The target is a KTSC domain-containing protein, or possibly one domain of it. Its binding site spans a helix, the following loop and neighbouring strands, and is rich in tyrosines and positively charged side chains.

Target sequence: MERKSVKSSKVKSIGYDEDTCILEVEFNNSSIYHYHGVPLKLYNRLMNDSSKGRFMKNKIRYKYKNSCIKK

Starting 84-residue minibinder: SENEFIRVFRQNGGDPAAAAQAIERRIRQDPDHPVFSGVVDLFEQLSRAQLREMLRLVQRLARRFPRVDPLRFMIEDVRERLNQ

The two are predicted to dock like this:
């Protein structure tokens, strides 16, 4: 999955697969998480939000089934 | 939809332990991939004393359920609020 680098105190890069609805997030501590069932509209809102760390905490981190794919 | 964590917290006289029980119920309902919609909104409503109690409760849960990564995120979020 290709990821786009972002400017954030907590998030390093973000990728999204429209076919699977999987959001992939790399954090600045080098961990990588998959979030399942994330709608494209929510991904677009994340990518346009000025505070991606806060958006992740408030809209994604606790709402979607997730797995760590790299610690 | 309704925020279960805030509802049980308020229905029990503003009790962080009631919210922690709701967090545990979510883990037991789906041990592999629990979700906790609305939990950040709960943390935003807690006093500093209630945040300290919530921290201890979530730390205890994290020791009992070490594979539930969101519990470690909750600890981080509560600590950040306590440091503000």
């Amino acid at each position: 999955m290709e990821r786009k680098s972002v400017k954030s105190s907590k998030v390093k890069s973000i990728g999204y697969d429209e076919d699977t609805c999987i959001l992939e997030v790399e954090f600045n501590n080098s961990s990588i998480y998959h979030y399942h069932g994330v709608p494209l509209k929510l991904y677009n809102r994340l990518m346009n939000d000025s505070s991606k760390g806060r958006f992740m905490k408030n809209k994604i981190r606790y709402k979607y089934k997730n797995s760590c794919i790299k610690k | 939809s309704e925020n279960e964590f805030i509802r049980v917290f308020r229905q029990n006289g503003g009790d962080p332990a009631a919210a922690a029980q709701a967090i545990e119920r979510r883990i037991r309902q789906d041990p592999d991939h629990p979700v906790f919609s609305g939990v950040v909104d709960l943390f935003e409503q807690l006093s500093r004393a209630q945040l300290r109690e919530m921290l201890r409760l979530v730390q205890r849960l994290a020791r009992r359920f070490p594979r539930v990564d969101p519990l470690r995120f909750m600890i981080e979020d509560v600590r950040e609020r306590l440091n503000q």

A binder loop and helices 3 and 5 gather around target Tyr62, while acidic binder residues pair with target Lys10, Arg61 and Lys65. All structures and outcomes here are computed predictions, untested by experiment. Each trial modifies the template, meaning the best design so far, and is compared with it.

## Trial 1: V35T

What does V35T do in the binder's loop? It is expected to make little difference, so the template stays. Threonine is branched like valine and rests against the same target residues, Lys63, Tyr64 and Lys65.

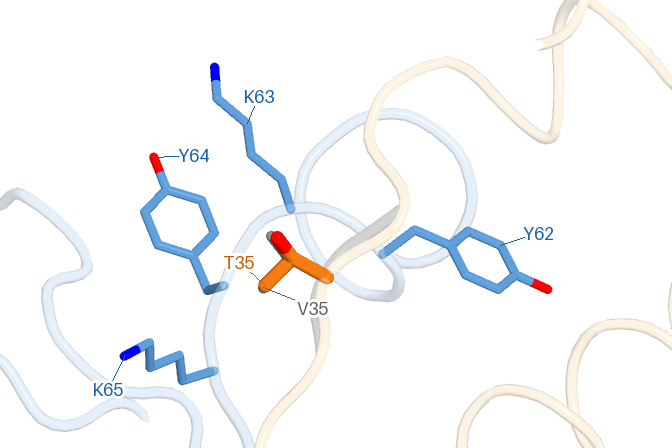
V35T, with the old side chain gray, the new one orange, and target Tyr62 to Lys65 blue. In every panel, a dashed line is a polar contact in that particular model; the description keeps to bonds found in a majority of the models.

## Trial 2: F73Q

How does F73Q fare in helix 5? It is expected to hurt badly. Phe73 lies against target Tyr33, Arg61 and Tyr62, whereas the variant cannot be placed reliably, suggesting that this template depends on the ring.

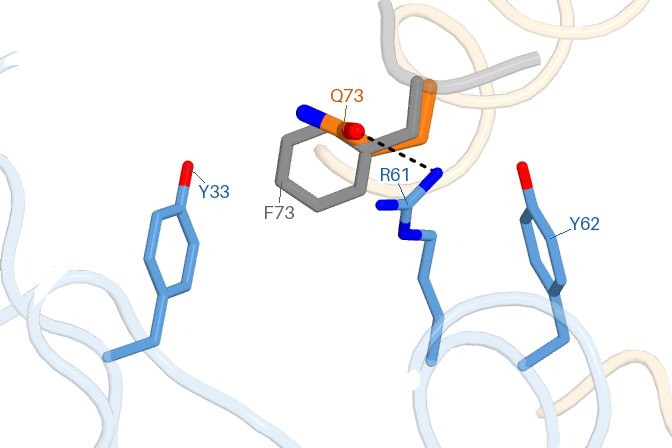
F73Q with target Tyr33, Arg61 and Tyr62.

## Trial 3: H33Y/F73Q

What if a loop change joins in, giving H33Y/F73Q? The pair is also expected to hurt greatly. Binder His33 touches target Lys65 and hydrogen-bonds to the Asn66 backbone, but the variant yields no trustworthy arrangement for comparison.

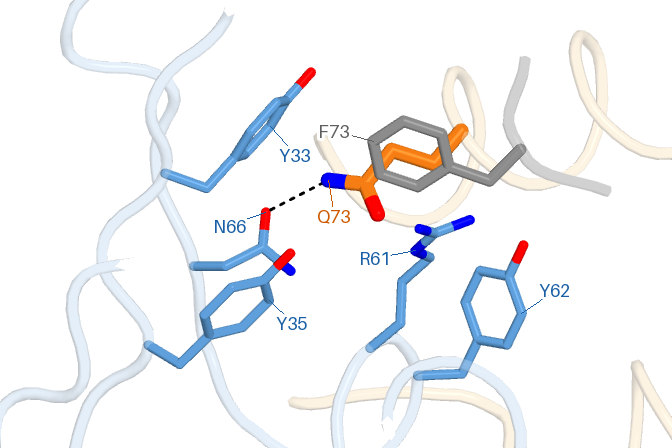
F73Q among target Tyr33, Tyr35, Arg61, Tyr62 and Asn66.

## Trial 4: V35T/P70V

What comes of V35T/P70V? It is expected to help, and becomes the template. Thr35 keeps its neighbours, and Val70 in helix 5 meets target Tyr62 as proline does. Binder Asp77 gains a salt bridge to target Lys57, while Asp69 leaves target Tyr33 and Phe73 stops packing against Tyr62. Since V35T alone is neutral, P70V appears responsible, at least alongside Thr35, perhaps by freeing the backbone from proline's ring.

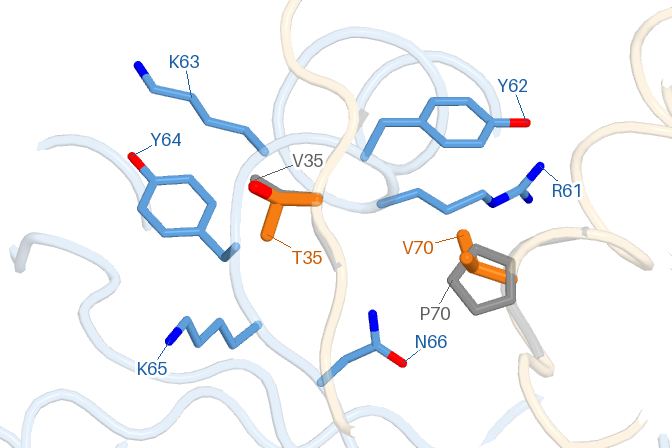
V35T/P70V with target Arg61 to Asn66.

## Trial 5: S37Y

How does the loop respond to S37Y? The change is expected to hurt severely. The backbone hydrogen bond with target Tyr62 survives and the ring reaches Lys63. Binder Asp69 gains a salt bridge to target Lys71, but Asp77 loses its bridge to Lys57 and Phe73 its backbone bond to Tyr62. The added bulk may shift helix 5.

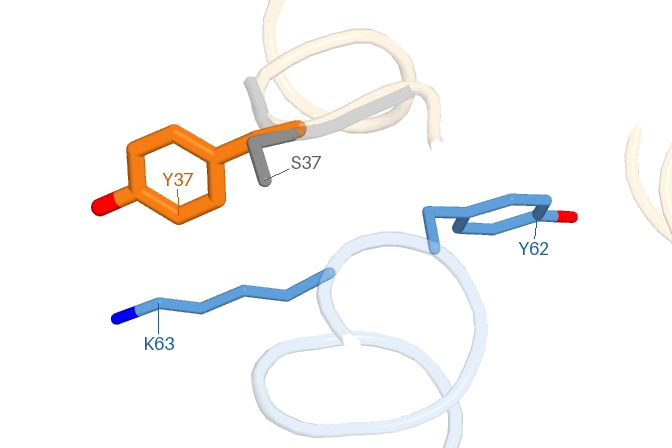
S37Y beside target Tyr62 and Lys63.

## Trial 6: H33Y/R81K

What about H33Y/R81K, in the loop and helix 5? These changes are expected to help, and both are kept. Binder Tyr33 stays against target Lys65 without histidine's bond to Asn66. Arg81 sits near the likewise positive target Lys57, whereas Lys81 makes no lasting contact, which may ease repulsion. Binder Phe73 and Asp69 gain packing against target Phe27 and Tyr33 respectively, though Asp77 loses its Lys57 bridge. Neither change can be credited alone.

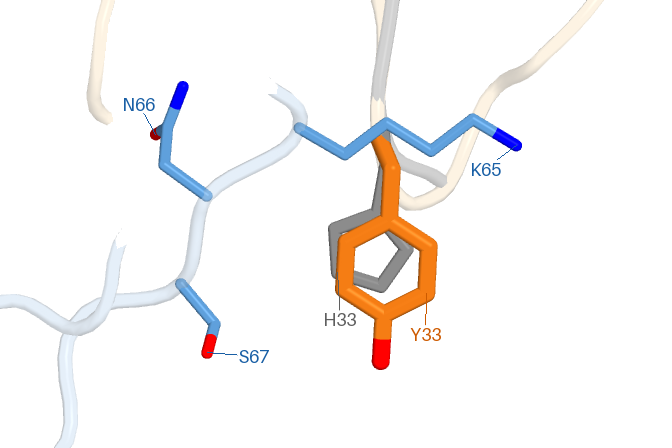
H33Y beside target Lys65, Asn66 and Ser67.

## Trial 7: F73Q

What does F73Q do on this template? It is expected to help greatly, and is carried forward. Glutamine gives up contact with target Phe27 and the backbone bond to Tyr62, but still lies against target Tyr33 and Arg61 and adds a hydrogen bond to the arginine. Binder Asp69 gains hydrogen bonds to target Tyr33 and Cys68.

The same change is strongly disfavoured in trials 2 and 3, so its value depends on context. The accumulated changes may position helix 5 to use an amide, something H33Y alone does not achieve.

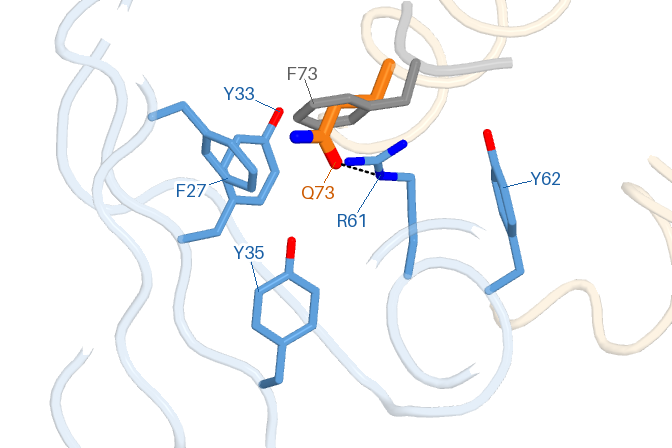
F73Q among target Phe27, Tyr33, Tyr35, Arg61 and Tyr62.

## Trial 8: D77E

What does one extra carbon, D77E, mean for helix 5? It is expected to hurt substantially. Glutamate keeps aspartate's salt bridge to target Arg61 and hydrogen bond to Tyr62, and adds packing against that ring. However, binder Gln73 loses its bond to Arg61, and Met74 its backbone bond to Tyr62. The longer acid probably disturbs this shared network.

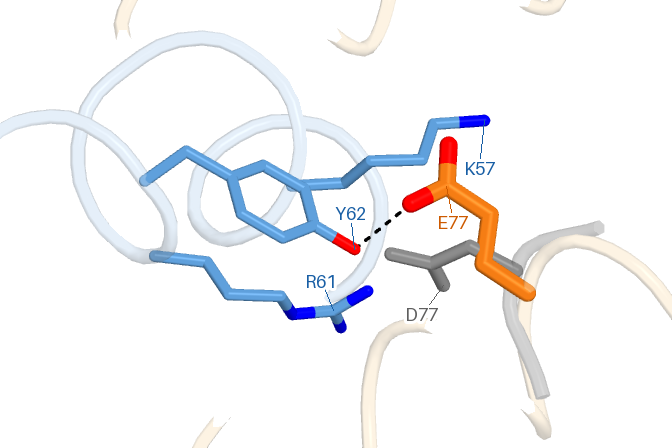
D77E with target Lys57, Arg61 and Tyr62.

## Trial 9: R72Q/M74L

How does R72Q/M74L affect the same helix? Together the changes are expected to hurt a great deal. Gln72 removes a positive charge near target Lys71 and only grazes target Tyr33, while Leu74 keeps methionine's contacts with Tyr62. These contacts do not explain the setback.

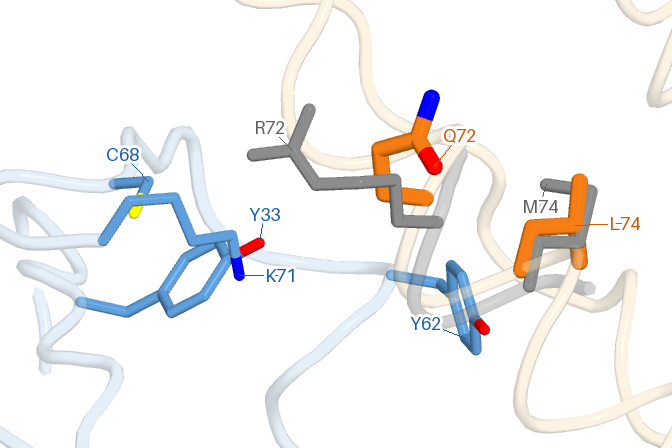
R72Q/M74L with target Tyr33, Tyr62, Cys68 and Lys71.

## Trial 10: V40Q/D77Q

What happens with V40Q/D77Q, in helices 3 and 5? This is expected to hurt badly, and no dependable complex emerges. Both original residues touch target Lys57 and Tyr62, and Asp77 pairs with Arg61. Losing either valine's nonpolar surface or aspartate's charge could be responsible.

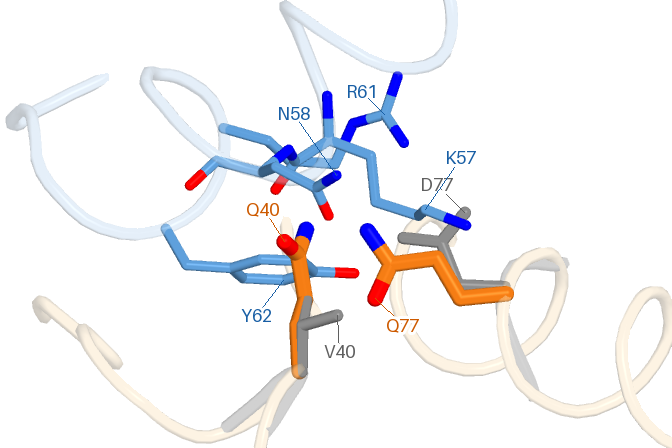
V40Q/D77Q laid onto the template's pose, with target Lys57, Asn58, Arg61 and Tyr62.

## Trial 11: D32S/D69I

What follows from replacing two acids through D32S/D69I? Doing so is expected to hurt sharply. Loop position 32 has no stable target contact either way. Ile69 still touches target Tyr33 but lacks aspartate's hydrogen bonds there and to the Cys68 backbone, and binder Gln73 loses its bond to Arg61. D69I is the likelier cause, though it is not tested alone.

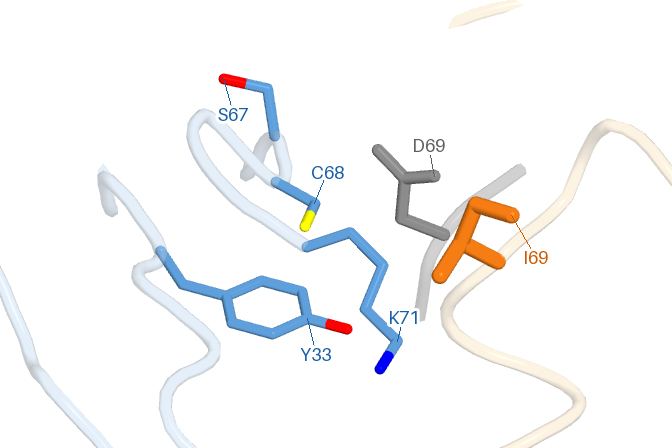
D69I with target Tyr33, Ser67, Cys68 and Lys71.

## Trial 12: I6L/S37A

Where does I6L/S37A leave the design? It is expected to be roughly neutral, and is not adopted. Position 6, in helix 1, makes no lasting target contact. Ala37 keeps serine's backbone bond with target Tyr62, which needs no side-chain hydroxyl.

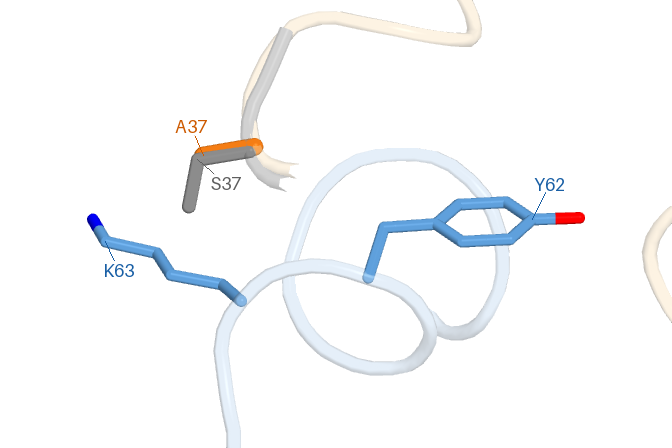
S37A beside target Tyr62 and Lys63.

## Trial 13: Y33F/M74R

How does the binder take Y33F/M74R? The pair is expected to hurt heavily, leaving its placement uncertain. In the template, binder Tyr33 meets target Lys65 and Asn66, and Met74 meets Tyr62. Arginine may be unwelcome on this positive surface, but the lost hydroxyl could also matter.

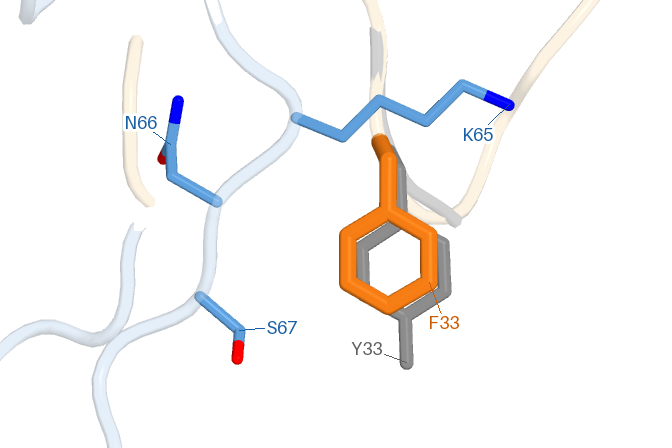
Y33F laid onto the template's pose, with target Lys65, Asn66 and Ser67.

## Trial 14: M74L

What does M74L do by itself? It is expected to hurt greatly, so it could account for trial 9. Leucine retains the contacts with target Tyr62, and binder Gln73 gains hydrogen bonds to Tyr62 and Asn66, yet Asp69 parts from target Tyr33. A branched side chain may seat the helix differently from flexible methionine.

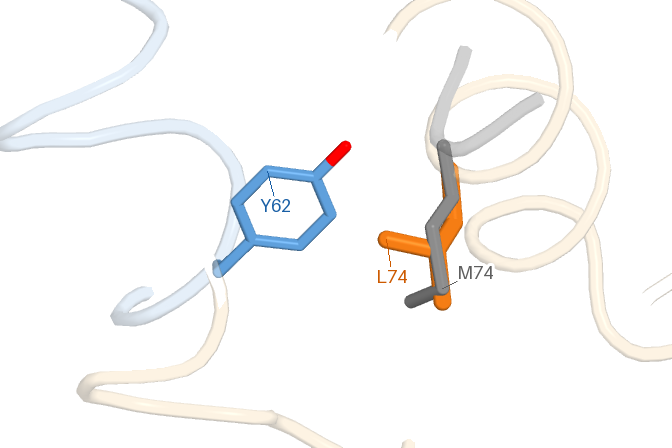
M74L against target Tyr62.

## Trial 15: T35Y/M74N

What is the effect of T35Y/M74N? It is expected to hurt severely, with no reliable fit to the target. Tyrosine may be too large for Thr35's place along target Lys63 to Lys65, and short, polar asparagine may replace methionine poorly against Tyr62.

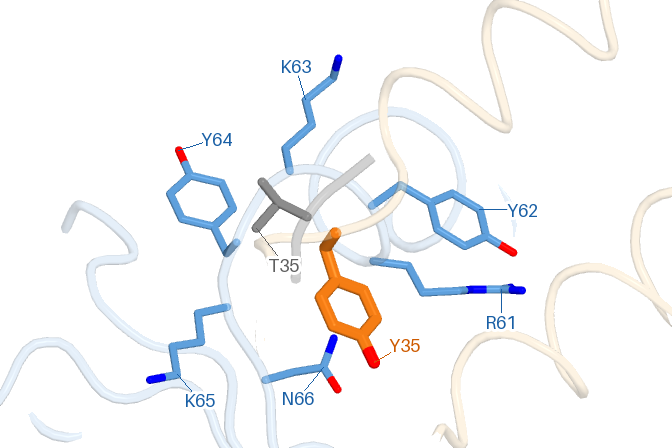
T35Y with target Arg61 to Asn66.

## Trial 16: D32Y/M74Y

What do two new rings, D32Y/M74Y, bring? They are expected to hurt badly, and the binder's position becomes unclear. Asp32 has no regular target partner, so suspicion falls on crowding where Met74 meets target Tyr62, though the changes are not separated.

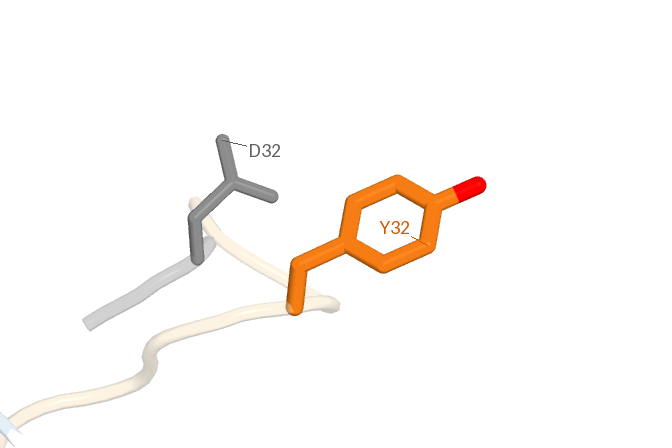
D32Y, with no target residue near enough to draw.

## Trial 17: Y33H/V70P

What if Y33H/V70P restores two starting residues? The reversal is expected to hurt a great deal. His33 keeps target Lys65 but loses Asn66, and Pro70 still touches Tyr62. Binder Gln73 gains contact with Tyr62, while Asp69 loses target Tyr33 and its packing against Cys68. Proline may constrain its neighbour, but either change could contribute.

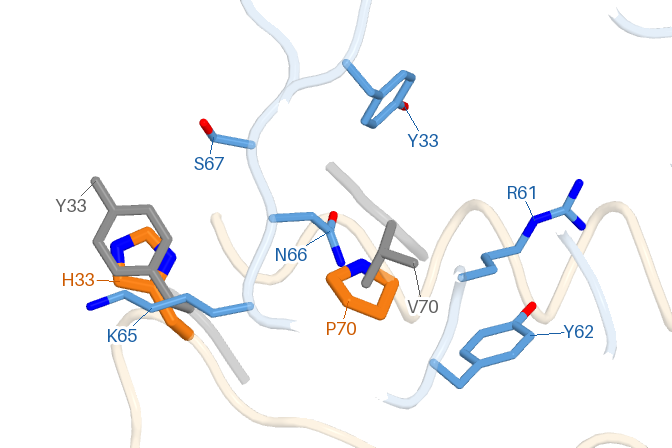
Y33H/V70P with target Tyr33, Arg61, Tyr62 and Lys65 to Ser67.

## What the target wants

The best design overall comes from trial 7. It carries H33Y/V35T/P70V/F73Q/R81K and is predicted to be far better than the start, with a confidently modelled interface.

Final sequence: SENEFIRVFRQNGGDPAAAAQAIERRIRQDPDYPTFSGVVDLFEQLSRAQLREMLRLVQRLARRFPRVDVLRQMIEDVREKLNQ

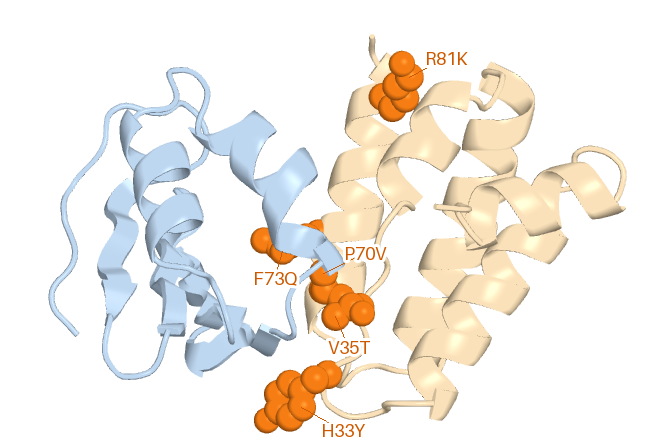
The final complex, with the target pale blue, the binder pale orange and the changed side chains as orange spheres.

The predictions favour surrounding target Tyr62 with nonpolar binder residues, namely Phe36, Val39, Val40, Val70 and Met74, while the backbone at 36 and 37 hydrogen-bonds to it. Small side chains suit binder positions 35 and 37, and the best design has tyrosine at 33, against target Lys65 and Asn66.

Around this core, they favour closely fitted polar groups: binder Asp77 and Gln73 at target Arg61, Asp69 at target Tyr33 and Cys68, and the unvaried Asp30 and Glu80 at target Lys65 and Lys10. Gln73 is favoured only after the other retained changes are in place.

They argue against a bulky ring at 37, a longer acid at 77 and replacing Met74, even with leucine. Less directly, paired changes warn against removing the acids at 69 and 77 or returning proline to 70.